# Designing a nanobody against serine acetyltransferase

The surface this nanobody covers on serine acetyltransferase from Eubacteriales is a patch of short strands and their adjoining loops. It offers valines, small residues and aromatic rings, along with asparagines and a positively charged chain end.

Target sequence: MNLYKAGKNLSVYQGVTIGNKGNGSRSEITPTIGDNVSICANATVIGGIKIGNNVVIGAGSVVTKDVPDNCVAYGNPAVLKKR

Starting nanobody: QVQLQESGGGLVQAGGSLRLSCAASGSTSDILQMGWYRQAPGKLRELVAAILENGGTIYADSVKGRFTISRDNAKNTVYLQMNSLKAEDTAVYYCNALSLDGDRPGLYWGQGTQVTVSS

Computed backbone of the complex, before any changes:
């Protein structure tokens, strides 16, 4: 089980992986997730990255970099779209 | 806002085929991903297939080779062609859309359409 921190109103769908890159990594920080975030099915969110507020992570995406507030991250590798 | 309307569900014999449609309306210009999830009684809602704005597709392992997702951008409609149907495909199928409509991302769902596969 990978530990992470999250704000209010987190929705996590089926098959999502949230955690460290590589099992047992000793020095890496797990993700920090803001408020009002949805992580769609089969997405992978790994590393000591920050996911901001009001973010949607698309189905099947692989997110290994920070996601700013009010962004969508989708695809593999994930790309960001913002207003 | 994005509104989603599914159609095409119904009763079909095992081995048969069915095509689901999902029409998107409202603020559709910023839809980045559309797809299908399904939920059988007593089970979690699971991803079936998704299609990205660039045409990339994602399938659950259980449906690869049998189901095909496609999109008609002119009609803002996605389709799920379901072939070689099995009893375990019986579920309510939900259309889903991911959009940058407005000031922040939105995740939108249809009301669902029942697919029942008889033996």
């Amino acid at each position: 089980m990978n530990l992470y921190k999250a704000g209010k109103n987190l929705s996590v769908y089926q098959g999502v992986t949230i955690g460290n890159k590589g099992n047992g990594s000793r020095s890496e920080i797990t993700p920090t997730i803001g408020d009002n975030v949805s992580i769609c099915a089969n997405a992978t969110v790994i590393g000591g990255i920050k996911i901001g507020n009001n973010v949607v992570i698309g189905a099947g995406s692989v997110v290994t970099k920070d996601v700013p507030d009010n962004c969508v991250a989708y695809g593999n590798p994930a790309v960001l779209k913002k207003r | 806002q994005v509104q989603l309307q599914e159609s095409g569900g119904g009763l079909v014999q095992a081995g048969g085929s069915l095509r689901l449609s999902c029409a998107a309306s409202g603020s559709t210009s910023d839809i980045l991903q559309m797809g299908w999830y399904r939920q059988a009684p007593g089970k979690l809602r699971e991803l079936v297939a998704a299609i990205l704005e660039n045409g990339g597709t994602i399938y659950a392992d259980s449906v690869k080779g049998r189901f095909t997702i496609s999109r008609d951008n002119a009609k803002n409609t996605v389709y799920l062609q379901m072939n070689s149907l099995k009893a375990e495909d019986t579920a309510v199928y939900y259309c889903n859309a991911l959009s940058l409509d407005g000031d922040r991302p939105g995740l939108y769902w249809g009301q669902g359409t029942q697919v029942t596969v008889s033996s």

All structures and changes in binding described here come from computation, not measurement. Residues are numbered sequentially along each chain, without an antibody numbering scheme. Each design is made from, and compared with, the template: the best design so far. Edits always refer to the binder.

## CDR3 beside the target's asparagines

Can the Arg104Leu design out-bind the template?

Prediction: No, it roughly ties, and the template stays. Arg104 hydrogen-bonds to and rests against target Asn54. Leucine gives up that bond but touches target Asn54 and Asn70. Elsewhere, binder Glu53 loses its salt bridge to target Lys81. Neither polar link appears essential.

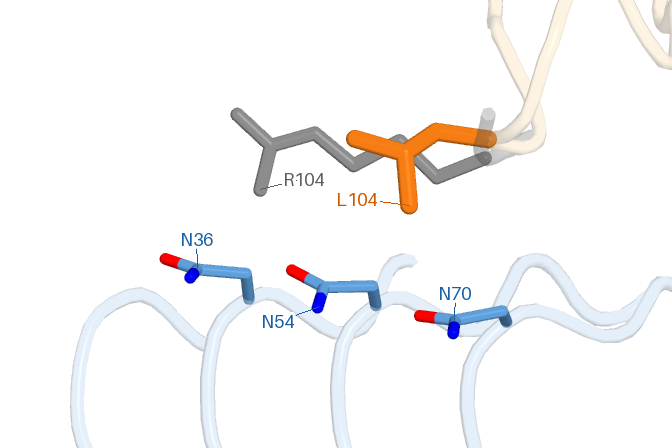
Arg104Leu near target Asn54 and Asn70, with the old side chain gray, the new one orange and target residues blue. Dashes in these pictures mark polar contacts in a single prediction; the text follows the consensus of the predictions, so the two can differ.

## The CDR2 and CDR1 contacts

Does Glu53Tyr bring about stronger binding?

Prediction: No, binding weakens sharply. In CDR2, Glu53 lies against target Tyr74, hydrogen-bonds to it and pairs with target Lys81. The tyrosine design cannot be placed reliably. A bulky, neutral ring may be unable to reproduce glutamate's fit.

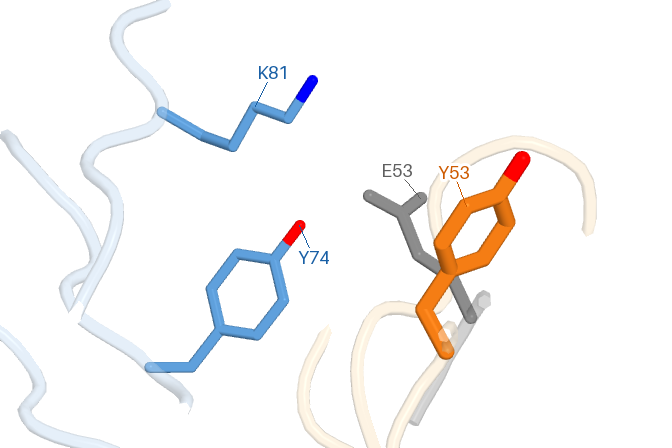
Glu53Tyr beside target Tyr74 and Lys81.

How do Gln33His and Pro105Val rate together?

Prediction: Very harmful, most likely. CDR1's Gln33 meets target Gly58 and Ala59, hydrogen-bonding to the latter's backbone. CDR3's Pro105 nestles among target Asn54, Val56, Asn70, Cys71 and Val72. No dependable pose emerges, and either edit could be responsible.

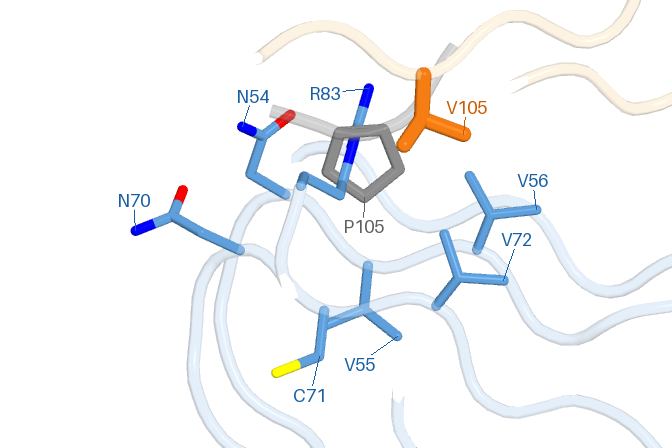
Pro105Val among target Asn54, Val56, Asn70, Cys71 and Val72.

## CDR3 across the strands and chain end

Suppose Leu98Tyr were present. Would the nanobody become a poorer binder?

Prediction: Yes, a much poorer one. Leu98 in CDR3 sits on target Val56 and Val72, a natural match of nonpolar side chains. With tyrosine the binding pose is uncertain; its larger ring and polar hydroxyl probably suit this spot badly.

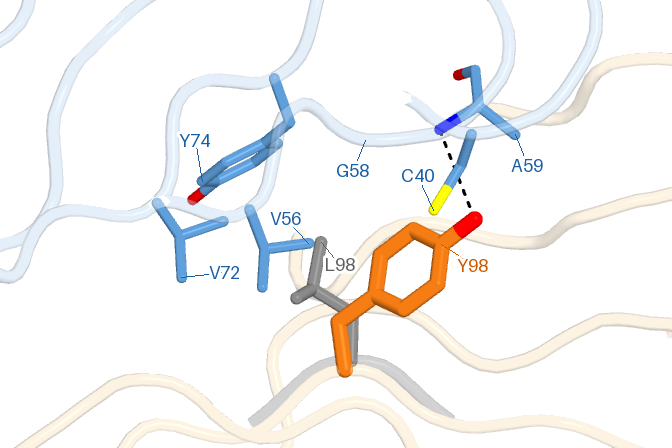
Leu98Tyr near target Val56 and Val72.

True or false: would the Leu100Asn design outperform the template?

Prediction: False, it would underperform. Leu100 covers target Val72, Lys81 and Lys82. The asparagine design has no trustworthy pose. Lysines have long hydrocarbon stems, so this charged region may still prefer a nonpolar partner to a small amide.

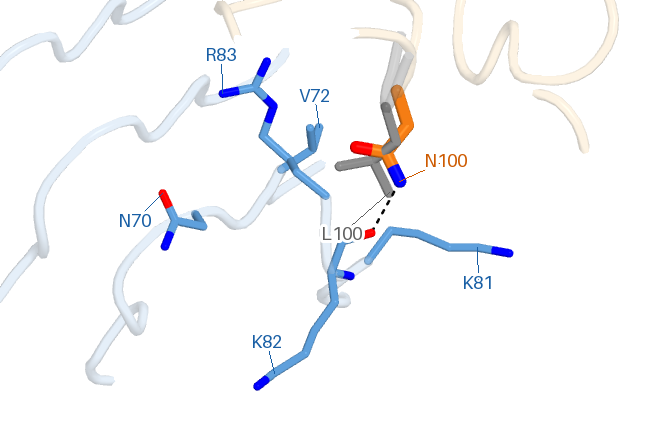
Leu100Asn near target Val72, Lys81 and Lys82.

Can Leu100Pro yield a design that out-binds the template?

Prediction: No, it falls short. Proline keeps contact with target Lys81 but lets go of Val72 and Lys82, suggesting too little reach. Binder Leu47 newly touches target Asn42, but binder Gln33 leaves target Gly58, binder Tyr37 loses its hydrogen bond to target Ala41's backbone, and the binder's Glu53 salt bridge disappears.

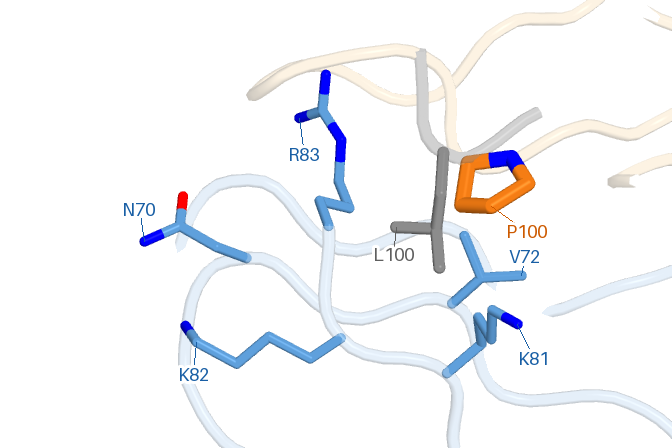
Leu100Pro near target Val72, Lys81 and Lys82.

Do Asp103Ser and Arg104Leu together strengthen binding?

Prediction: No, binding about matches the template's. Asp103 only grazes target Asn70 and Arg83, and serine grazes just Asn70. Leu104 again trades a hydrogen bond for contact with target Asn54 and Asn70. Both charges seem dispensable, at least when removed together.

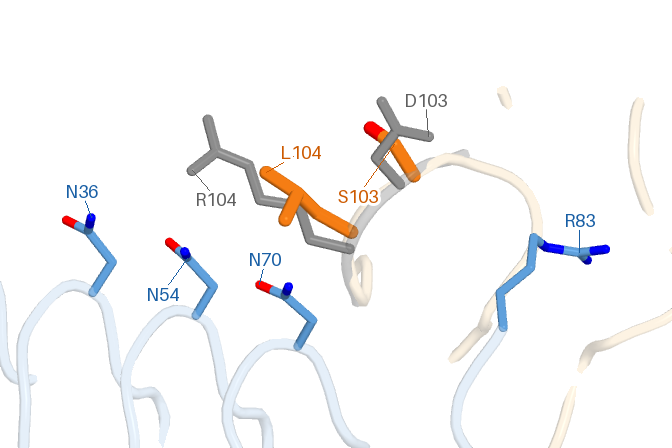
Asp103Ser and Arg104Leu near target Asn54, Asn70 and Arg83.

How does Leu100Phe rate as an edit?

Prediction: Beneficial, most likely, and this design becomes the template. Phenylalanine retains leucine's contacts with target Val72, Lys81 and Lys82 and reaches Arg83 too. A broad nonpolar face plausibly covers these long side chains better than leucine, asparagine or proline can.

Binder Asp30 also gains a salt bridge to target Arg83, and binder Leu107 meets target Val56. The improvement comes despite losing the binder's Tyr37 hydrogen bond and Glu53 salt bridge.

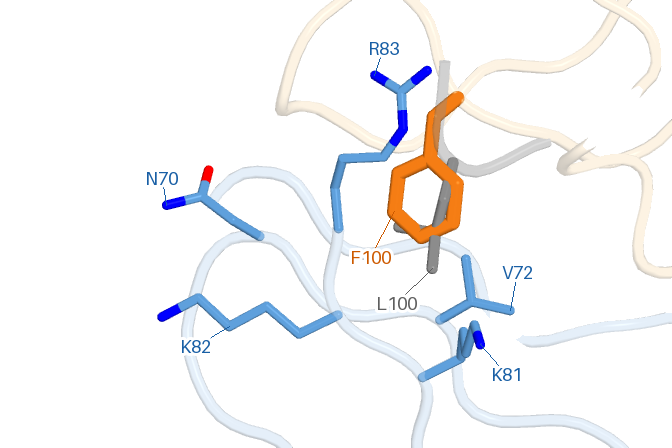
Leu100Phe beside target Val72, Lys81, Lys82 and Arg83.

## CDR3 around the target's Asn54 and Val56

Suppose Arg104Leu and Pro105Leu were both present. Would binding be poorer?

Prediction: Yes, far poorer. In this template Arg104 simply leans on target Asn54, while Pro105 fills its niche by target Val56 and Val72. The new design finds no convincing pose. Since Arg104Leu was tolerated earlier, suspicion falls on losing proline, whose ring both packs compactly and restrains the loop.

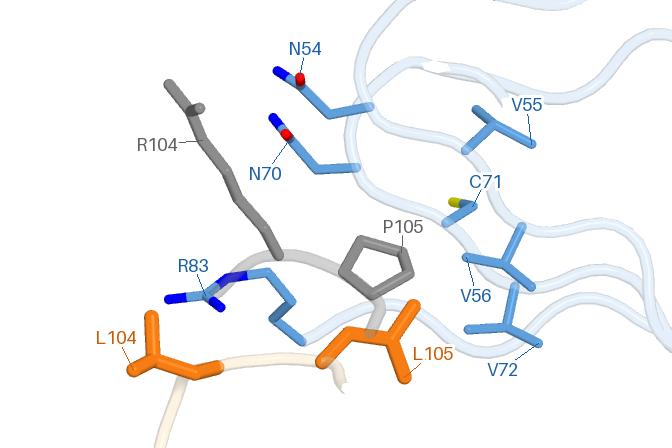
Arg104Leu and Pro105Leu near target Asn54, Val56, Asn70 and Val72.

True or false: would the Arg104His design outperform the template?

Prediction: False, the two would about tie, so arginine stays. Histidine replaces the contact with target Asn54 by a hydrogen bond to target Asn70. A new hydrogen bond need not help, perhaps because water is an equally good partner.

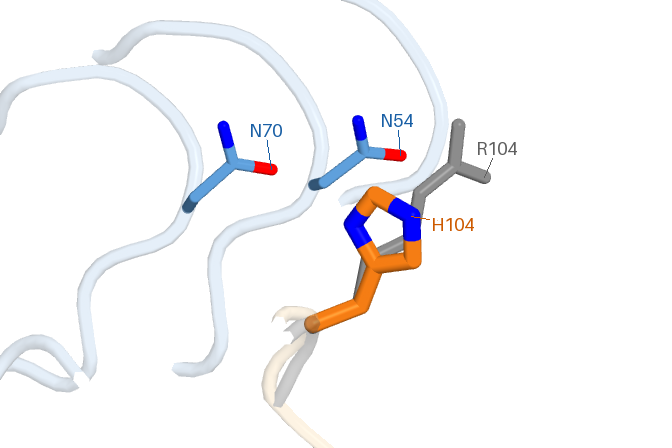
Arg104His near target Asn54 and Asn70.

Can a design with Gly102Tyr and Pro105Leu out-bind the template?

Prediction: No, it falls short. Gly102's backbone hydrogen-bonds to target Arg83, which tyrosine only brushes. Leu105 makes its own backbone bond to Arg83 and keeps target Asn54 and Val56, but abandons Asn70, Cys71 and Val72.

Binder Tyr37, Leu52 and Glu53 gain contacts, while binder Asp30 loses its salt bridge and binder Leu32 leaves target Val72 and Lys81. Replacing both glycine and proline may reshape the loop and shift the whole nanobody.

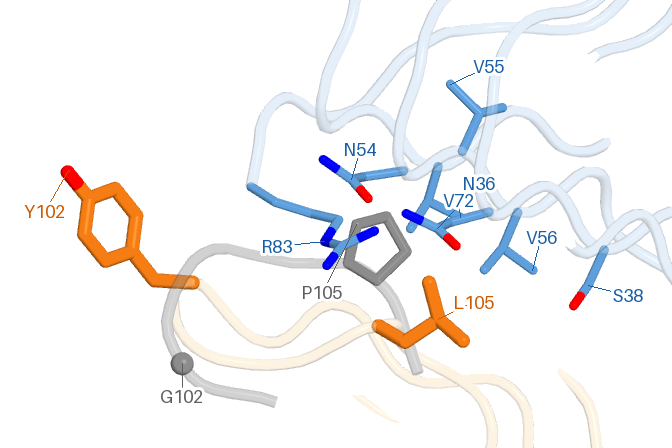
Gly102Tyr and Pro105Leu near target Asn54, Val56 and Arg83.

Do Pro105Ile and Leu107Asp bring about stronger binding?

Prediction: No, binding weakens greatly, with no reliable pose. Besides removing proline from its niche, this design puts a charge where Leu107 lies against target Tyr13, Cys40 and Val56. Burying aspartate there would probably be costly, though the two effects cannot be separated.

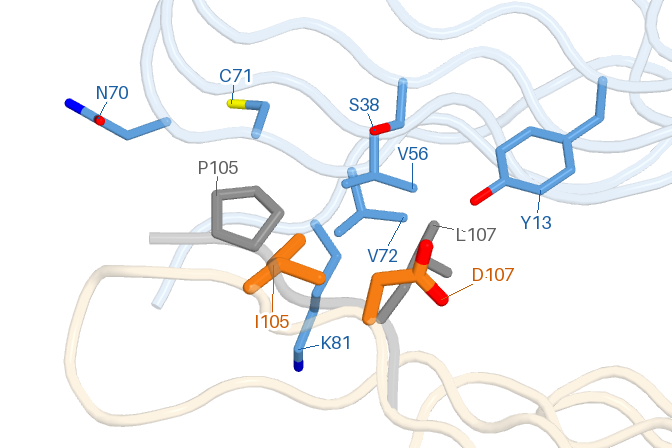
Pro105Ile and Leu107Asp laid onto the template's pose, near target Tyr13, Val56 and Val72.

## CDR1 and CDR2 by the target's Gly58 and Tyr74

How does the pair Gln33Ile and Leu52Ile rate?

Prediction: Beneficial, most likely, and both edits enter the template. Ile33 keeps contact with target Gly58 but drops glutamine's packing and backbone hydrogen bond at Ala59. In CDR2, Ile52 rests on target Tyr74 just as leucine does. The contacts do not explain the gain, and neither edit can be credited alone.

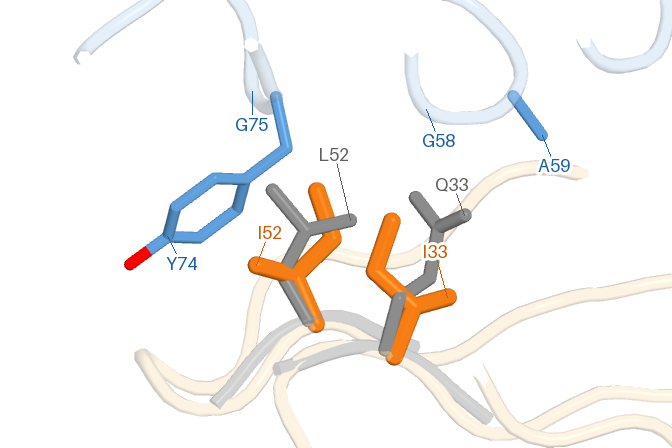
Gln33Ile and Leu52Ile near target Gly58, Ala59 and Tyr74.

## The nonpolar side chains of CDR3

Suppose Phe100Leu and Leu107Ile were present. Would this make a poorer binder?

Prediction: Yes, a much poorer one. Leu100 no longer reaches target Arg83, and Ile107 keeps target Val56 but loses Tyr13 and Cys40. Binder Pro105 also slips away from target Asn54 and Cys71. Undoing the helpful phenylalanine edit probably costs something, and isoleucine's different branching may add to the loss.

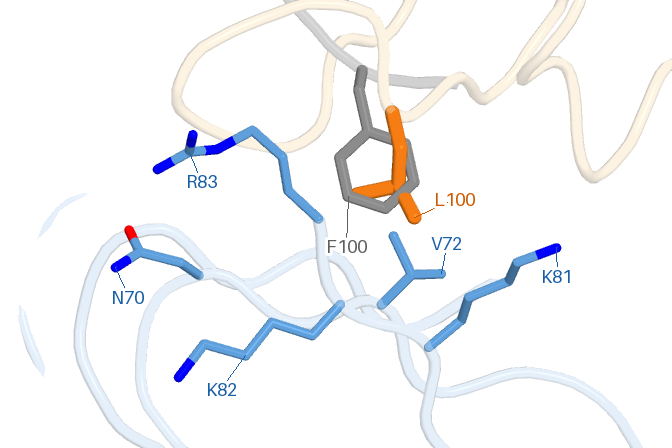
Phe100Leu near target Val72, Lys81, Lys82 and Arg83.

True or false: would Leu98Ile with Pro105Phe outperform the template?

Prediction: False, it would badly underperform. Leu98 and Pro105 share target Val56 and Val72, and the edited design has no credible pose. A shifted branch or a larger ring could each spoil that fit, so nonpolar character alone seems insufficient.

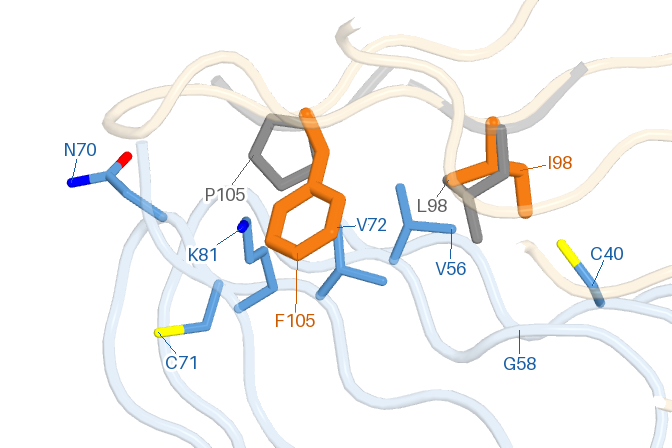
Leu98Ile and Pro105Phe laid onto the template's pose, near target Val56 and Val72.

## The rim formed by CDR1 and CDR2

Can the Asp30Tyr design out-bind the template?

Prediction: No, it falls short. Asp30 in CDR1 touches target Arg83 and forms a salt bridge with it. Tyrosine still touches the arginine but offers only a neutral hydrogen bond, suggesting that the negative charge matters.

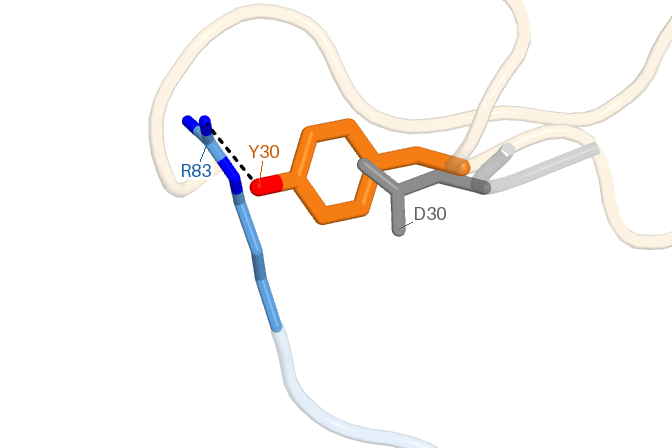
Asp30Tyr beside target Arg83.

Do Glu53Asp and Asp103Ser together strengthen binding?

Prediction: No, binding weakens markedly. Asp53 preserves the packing and hydrogen bond with target Tyr74, and Ser103, like aspartate, skims target Asn70 and Arg83. Elsewhere, binder Leu47 gains target Asn42, but binder Asp30 loses its salt bridge, and binder Arg104 and Pro105 leave target Asn54.

Asp103Ser was tolerated in an earlier pair, so the shorter acid at 53 may be pulling the nanobody out of position, although it is never tested alone.

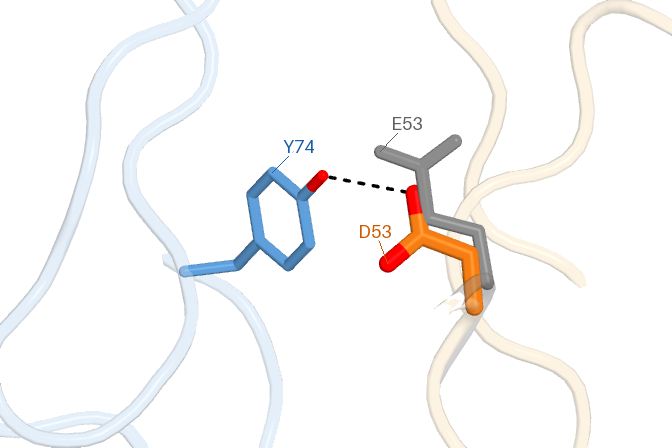
Glu53Asp beside target Tyr74.

How do Ile52Tyr and Arg104His rate together?

Prediction: Neutral, most likely, so neither is kept. Tyr52 retains target Tyr74, adds Gly75 and hydrogen-bonds to Ala59's backbone. His104 stays against target Asn54 and bonds to Asn70. Binder Glu53 regains its salt bridge, binder Ile58 touches target Ala59, and binder Pro105 swaps target Cys71 for Val55. These extra contacts bring no clear predicted benefit.

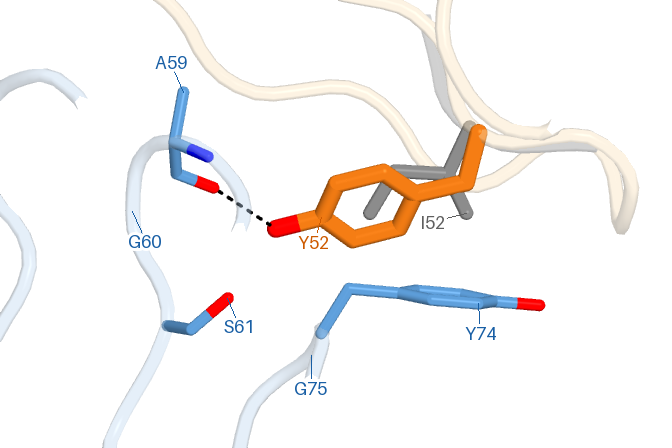
Ile52Tyr near target Ala59, Tyr74 and Gly75.

## The whole interface

The best design carries Gln33Ile, Leu52Ile and Leu100Phe. It is predicted to bind far better than the starting nanobody, with moderate confidence in the modelled interface.

Final nanobody: QVQLQESGGGLVQAGGSLRLSCAASGSTSDILIMGWYRQAPGKLRELVAAIIENGGTIYADSVKGRFTISRDNAKNTVYLQMNSLKAEDTAVYYCNALSFDGDRPGLYWGQGTQVTVSS

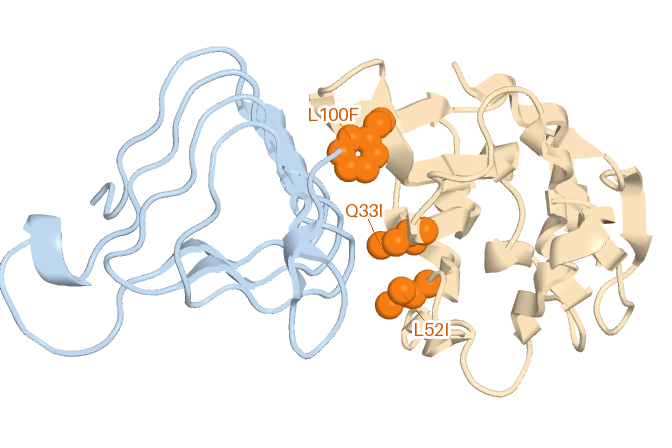
The final complex, with the target pale blue, the binder pale orange and side chains that differ from the start as orange spheres.

The predictions favor a closely fitted, nonpolar CDR3. Binder Leu98 and Pro105 cover target Val56 and Val72, while binder Leu107 spans target Tyr13, Cys40 and Val56. At the target's chain end, they favor phenylalanine at binder position 100, with binder Asp30 and the backbone of binder Gly102 engaging target Arg83.

Near target Gly58 and Tyr74, the favored arrangement is the binder's isoleucine pair at 33 and 52, with a full-length glutamate at 53. Binder position 104 accepts arginine, leucine or histidine, and 103 appears tolerant in at least one pairing.

The predictions argue against tyrosine at binder positions 30, 53 or 98, and against asparagine or proline at 100. They also discourage replacing binder Pro105 or Leu107, although those positions were only changed alongside others. Throughout, matching shape appears to count for more than adding hydrogen bonds.